# Side-chain swaps in a minibinder for ribosome-binding factor A

The target is ribosome-binding factor A from a Gammaproteobacteria bacterium: MLTNKYSFKRSDRIADLIFREISNLVQTQVKDPRLENTVITKVEMSDNMKIAKIFYRNLITSSDQADLEKGFKKASGFLRSSLARNLSLKRVPSLIFIYDELNIYD

The starting binder is: DEIERELRRLEIIINNIINVMIKVARELAASPSDSAEAKEYIKQLKYTRKILIKVMKKYIKVLKKLQ

The two are predicted to dock like this:
Amino acid sequence: MLTNKYSFKRSDRIADLIFREISNLVQTQVKDPRLENTVITKVEMSDNMKIAKIFYRNLITSSDQADLEKGFKKASGFLRSSLARNLSLKRVPSLIFIYDELNIYD
Amino acid sequence: DEIERELRRLEIIINNIINVMIKVARELAASPSDSAEAKEYIKQLKYTRKILIKVMKKYIKVLKKLQ
């Protein structure tokens, strides 16, 4: 248990760094109209830190979930490359984009 | 600590939502009155408001943990 303490703190810190950068990139750099009115809501790292789960939500009612998925798939390479350039990470994780049902559990 | 990280994450989300709302509000202001464009921007703002309220409720709940 104690041997994983630094691992949990590092994964939380990496998730926070990725969250901040992805949020900024989607708002300022991604020009795909399908993603124009989306927000990133959460980033979670996998246990081995090789995968970053990027949770997102549409902010308009007209967004088609299939179009959102295609938009993030198309943007994924740009976003991952931008993370590599902009963050001092030893390894840049693979990105998985997940629709956030958002507060349904609230 | 974890509470403060959660508050900072929620603050970033709130700011991102507000930035989108400001952008849509500016587009609404530039749209012709009673146009289909204006109606769509109003619909977007109402939906985004619902999301903002949900996030704000969570933010307040987490803030109460500091009391």

Every structure and binding outcome here is a computed prediction, not a measurement.

## Arginine in place of Lys23, lysine in place of Glu27

How do these swaps in the binder's first helix fare?

The mutant ranks about level with the starting design, which remains the parent sequence. Arg23 keeps lysine's hydrogen bond to the target's Glu36 backbone and adds one to Asn37, while Lys27 gains a salt bridge with Glu36. These additions bring no clear benefit.

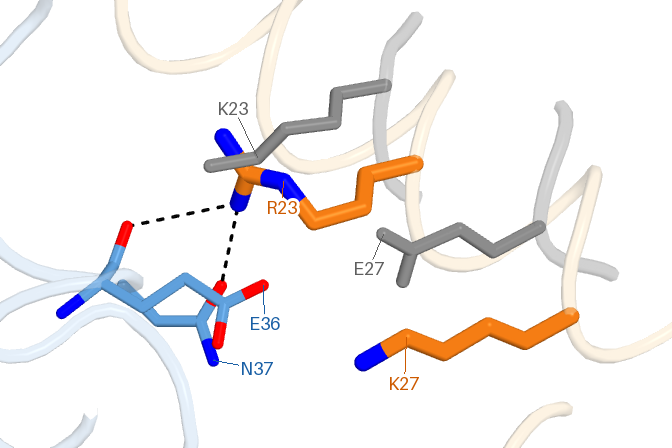
Arg23 and Lys27 with target Glu36 and Asn37, showing old side chains in gray, new ones in orange and target residues in blue. Dashes in these pictures mark polar contacts in a single prediction; the text counts only contacts that most of the models share.

## Valine in place of Ile13, glutamine in place of Asn16, phenylalanine in place of Thr48

What happens when both helices change?

The modelled interface improves, making this mutant the parent sequence. Gln16 retains asparagine's packing against target Gln27 and Val39, and its longer side chain hydrogen-bonds to Ser23 and the Ile40 backbone. Phe48 trades a hydrogen bond to the target's Leu59 backbone for hydrophobic packing against Leu59 and Ile60. Val13 keeps target Thr41 but loses Phe19. No single swap can claim the gain.

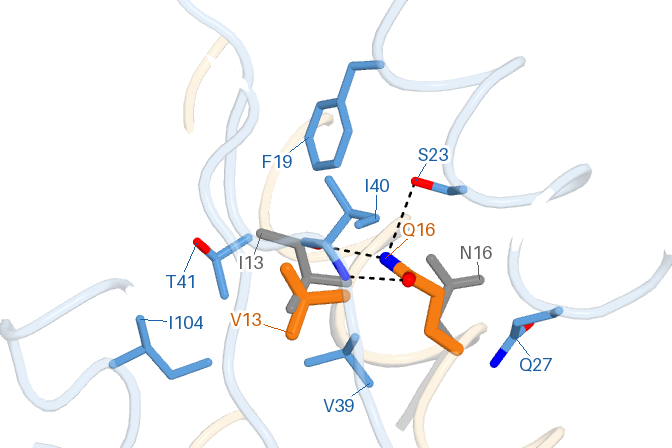
Gln16 and Val13 with target Phe19, Ser23, Gln27, Val39, Ile40 and Thr41.

## Valine in place of Ile12, lysine in place of Glu27

How does this first-helix pair compare?

It ranks higher and is carried forward. Val12 preserves isoleucine's packing against target Phe19 and Arg20. Lys27 turns a like-charge encounter with target Glu36 into a salt bridge, a plausible contributor, although that bridge accompanied no gain earlier.

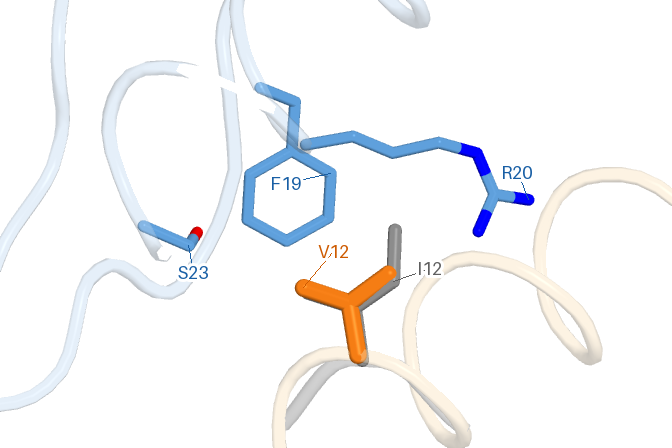
Val12 with target Phe19, Arg20 and Ser23.

## Phenylalanine in place of Gln16, phenylalanine in place of Tyr47

What does a phenylalanine on each helix do?

The mutant is expected to be a much weaker binder and is dropped. Phe16 packs against target Gln27, Asn37, Val39 and Leu59, but its ring cannot supply glutamine's hydrogen bonds, a likely cost. Phe47 rests on target Ile60, which tyrosine only grazed, and the binder shifts.

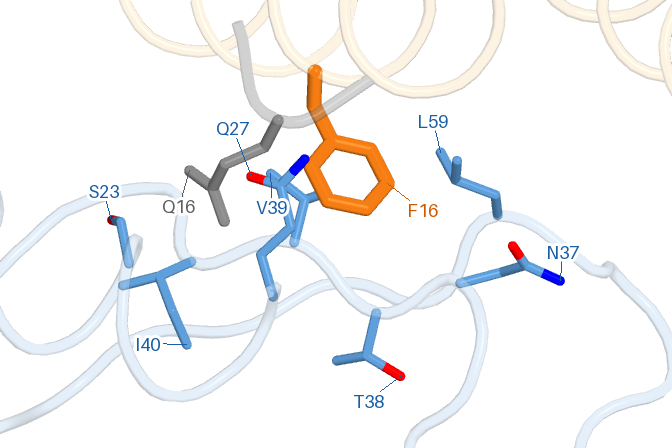
Phe16 with target Ser23, Gln27, Asn37, Val39, Ile40 and Leu59.

## Phenylalanine in place of Leu10, valine in place of Ile51

What follows from enlarging one hydrophobic side chain and shrinking another?

The modelled interface deteriorates, so the parent sequence stands. Val51 meets target Tyr105 instead of Leu59 and Ile104, perhaps being too short to span that hydrophobic pair. Phe10 merely brushes target Ile104, where leucine had no lasting contact.

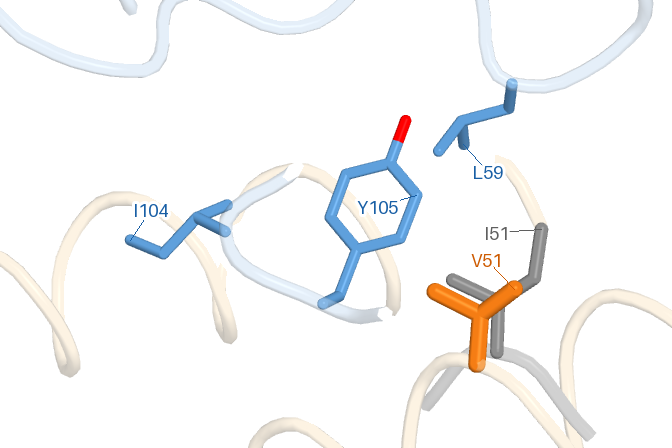
Val51 with target Leu59, Ile104 and Tyr105.

## Threonine in place of Val20, threonine in place of Tyr47, histidine in place of Val55

How does this polar trio fare?

It ranks far lower and is discarded. The binder sits differently, with none of the new residues holding a contact. Val20 had packed against target Leu59, and Val55 against Ile104 and Tyr105, whereas Tyr47 made only glancing contact. Polar replacements probably suit these hydrophobic surfaces poorly.

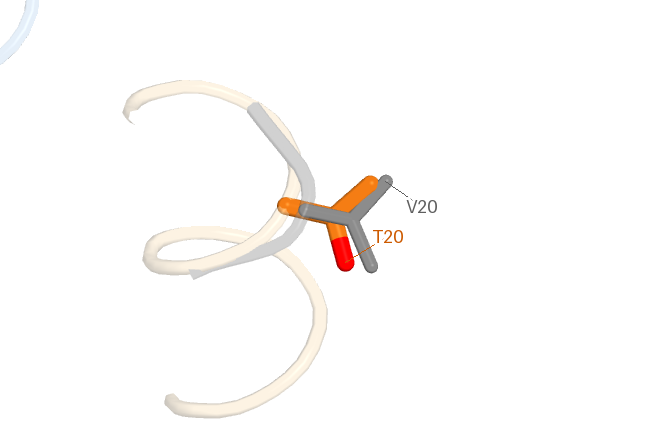
Threonine in place of Val20, with the old binder overlaid on the new pose and no target residue near enough to draw.

## Asparagine in place of Gln16, glycine in place of Ile22

What comes of shortening these first-helix side chains?

The pair is computed to be highly unfavorable and is not kept. Asn16 still touches target Gln27 and Val39 but loses the hydrogen bonds to Ser23 and Ile40, apparently for lack of reach. Binder position 22 has no lasting target contact either way, though glycine can destabilize a helix.

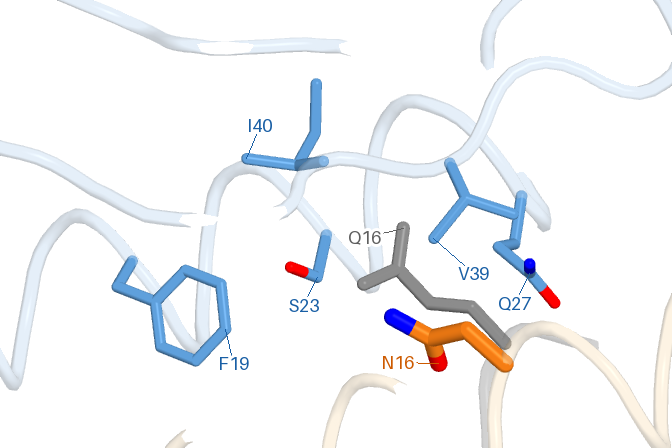
Asn16 with target Ser23, Gln27, Val39 and Ile40.

## Serine in place of Val13, serine in place of Ile51

What does a serine on each helix do?

These swaps are expected to hurt badly and are dropped. Val13 had packed against target Thr41, and Ile51 against Leu59 and Ile104. The serines only skim target Phe19 and Tyr105, and the binder shifts, suggesting a need for nonpolar bulk at one or both positions.

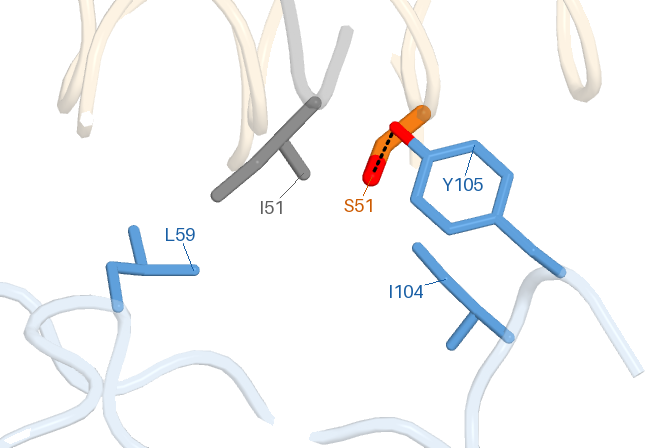
Ser51 with target Leu59, Ile104 and Tyr105.

## Methionine in place of Arg5, glutamate in place of Lys23, leucine in place of Lys27

What is the effect of replacing these positive charges?

The modelled interface deteriorates sharply, leaving the parent sequence in place. Gone are Arg5's salt bridges to target Asp12 and Asp16, Lys23's hydrogen bond to the Gln27 backbone, and Lys27's bridge to Glu36. The binder shifts, and the replacements find no steady partners, plausibly because they no longer complement these acidic patches.

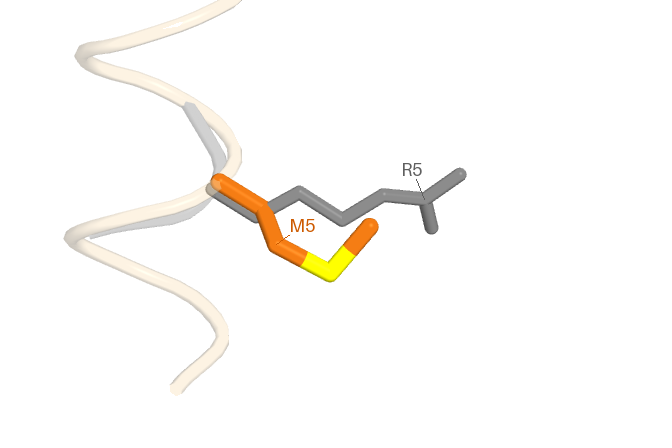
Methionine in place of Arg5, with the old binder overlaid on the new pose and no target residue near enough to draw.

## Tyrosine in place of Arg5, valine in place of Lys58

How does the binder respond to these uncharged residues?

Its rank barely moves, and the parent sequence stays. Tyr5 packs against target Asp16 without arginine's salt bridges, while Val58 meets target Ile104 instead of Tyr105 and Asp106. Either those bridges are dispensable or new packing offsets their loss.

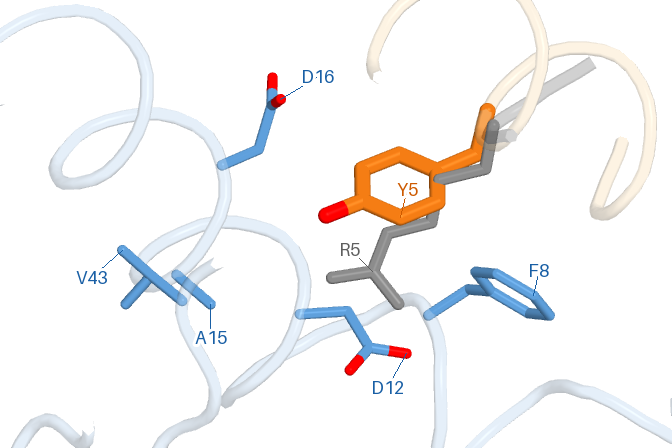
Tyr5 with target Asp12, Ala15 and Asp16.

## Histidine in place of Leu10, proline in place of Asn19

What do these first-helix swaps bring?

The mutant ranks far lower and is set aside. His10 gains a hydrogen bond to target Tyr105, and Pro19 grazes Gln27 as asparagine did. Those contacts do not explain the drop, but proline lacks a backbone NH and may disrupt the helix.

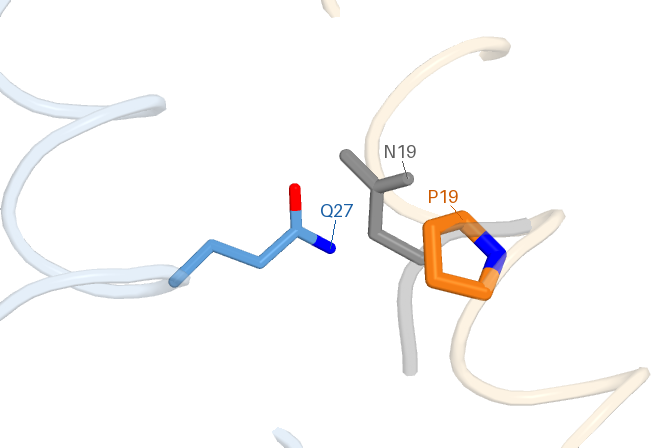
Pro19 with target Gln27.

## Aspartate in place of Arg8, alanine in place of Lys23

What happens when one charge is reversed and another removed?

The pair is computed to be roughly neutral and is not adopted. Asp8 gives up a salt bridge with target Asp16 but ends a like-charge encounter with Arg20, effects that may cancel. Ala23 loses the hydrogen bond to the target's Gln27 backbone at little apparent cost.

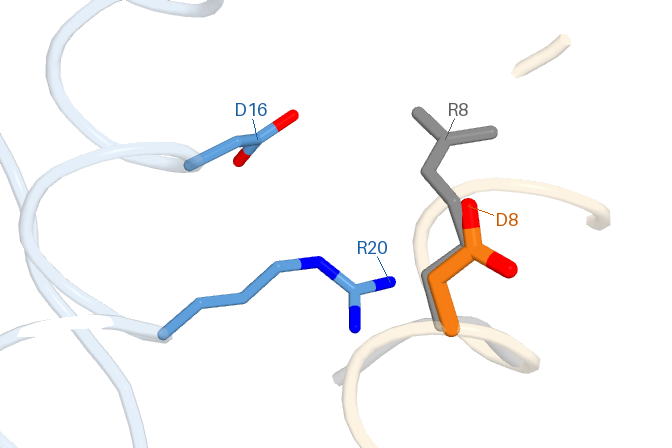
Asp8 with target Asp16 and Arg20.

## Aspartate in place of Gln16, tyrosine in place of Lys27

How does this first-helix combination compare?

A much weaker binder is expected, so the parent sequence holds. The binder's Asp16, short like asparagine, touches target Gln27 and Val39 without hydrogen-bonding to Ser23 or Ile40. Tyr27 hardly meets target Glu36, forfeiting the salt bridge. Either loss could matter.

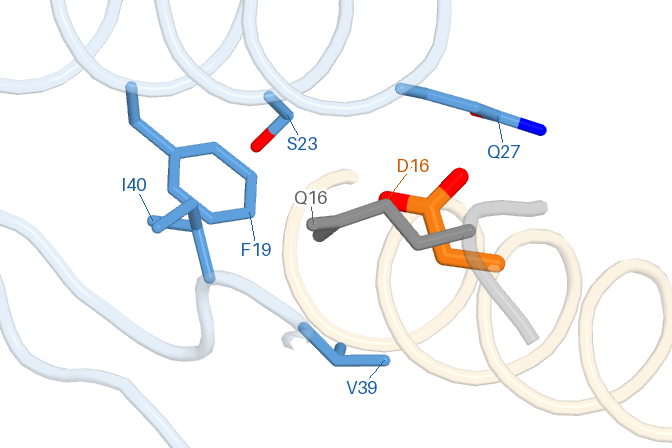
Binder Asp16 with target Ser23, Gln27, Val39 and Ile40.

## Glycine in place of Ile22, arginine in place of Lys23

What do these neighboring swaps do together?

They are expected to help, and the mutant becomes the parent sequence. Arg23 keeps lysine's hydrogen bond to the target's Gln27 backbone, and its branched tip adds others to that residue's side chain and the Glu36 backbone. Gly22 has no steady target contact. Arginine may drive the gain, though it was neutral in an earlier pairing. Glycine's acceptance here suggests that Asn16 caused the drop when those two came together.

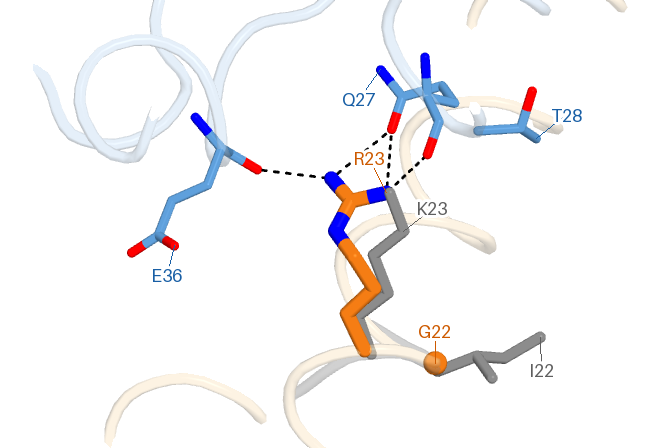
Arg23 and Gly22 with target Gln27, Thr28 and Glu36.

## Aspartate in place of Glu37, tyrosine in place of Lys58

How do these second-helix swaps fare?

The modelled interface is about as good as before, and the parent sequence is retained. Binder position 37 stays clear of the target. Tyr58 packs against target Ile104, whereas lysine lightly touched Tyr105 and Asp106, so this position appears tolerant.

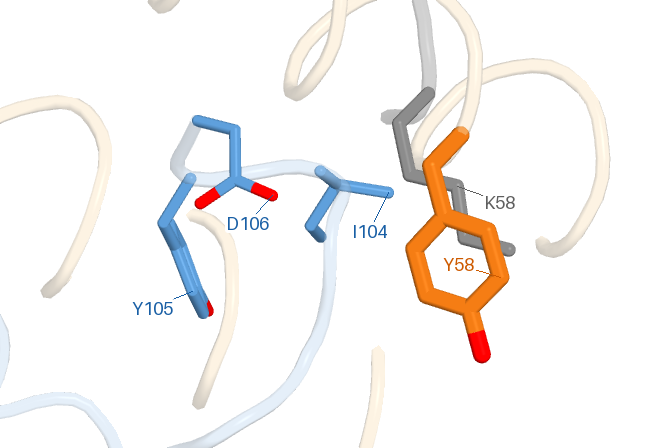
Tyr58 with target Ile104, Tyr105 and Asp106.

## Tyrosine in place of Arg5, leucine in place of Gln16, threonine in place of Val20

What results from this first-helix trio?

It ranks far lower and is dropped. No reliable binding arrangement emerges, so new contacts cannot be read. Since Tyr5 was tolerated earlier, suspicion falls on losing Gln16's hydrogen bonds or Val20's packing against target Asn37 and Leu59.

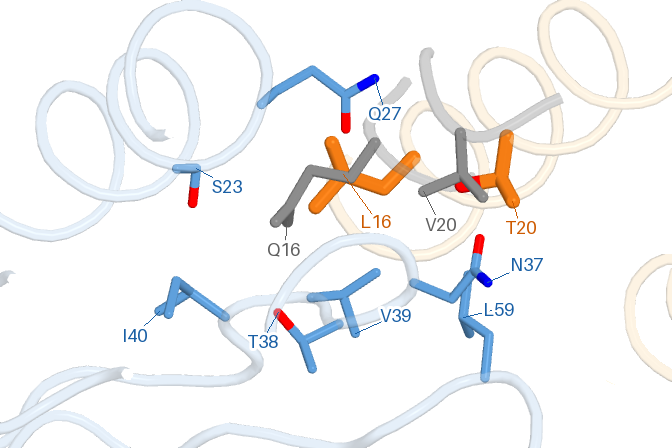
Leu16 and Thr20 with target Ser23, Gln27, Asn37, Val39, Ile40 and Leu59.

## What this target wants from a binder

The best design carries the swaps to Val12, Val13, Gln16, Gly22, Arg23, Lys27 and Phe48. It ranks far higher than the start, with a confidently predicted interface: DEIERELRRLEVVINQIINVMGRVARKLAASPSDSAEAKEYIKQLKYFRKILIKVMKKYIKVLKKLQ

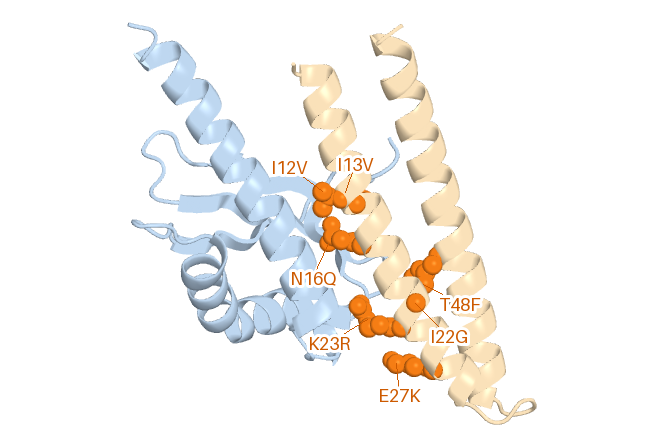
The final complex, with the target pale blue, the binder pale orange and side chains that differ from the start as orange spheres.

The predictions favor glutamine at binder position 16, long and polar enough to hydrogen-bond with target Ser23 and the Ile40 backbone. Every mutant replacing it ranks far lower, though each also carries other swaps.

They also favor hydrophobic side chains at binder positions 17, 20, 48 and 51 around target Leu59, and at 13, 51 and 55 against Ile104 or Tyr105. Binder Arg9 and Val12 cover target Phe19. Near target Gln27 and Glu36, the preferred pairing is Arg23 for hydrogen bonds and Lys27 for a salt bridge.

Binder positions 5, 8 and 58 appear more forgiving. The predictions argue against shrinking Ile51, making the hydrophobic contacts polar, stripping positive charge from both positions 23 and 27, and putting proline within the first helix.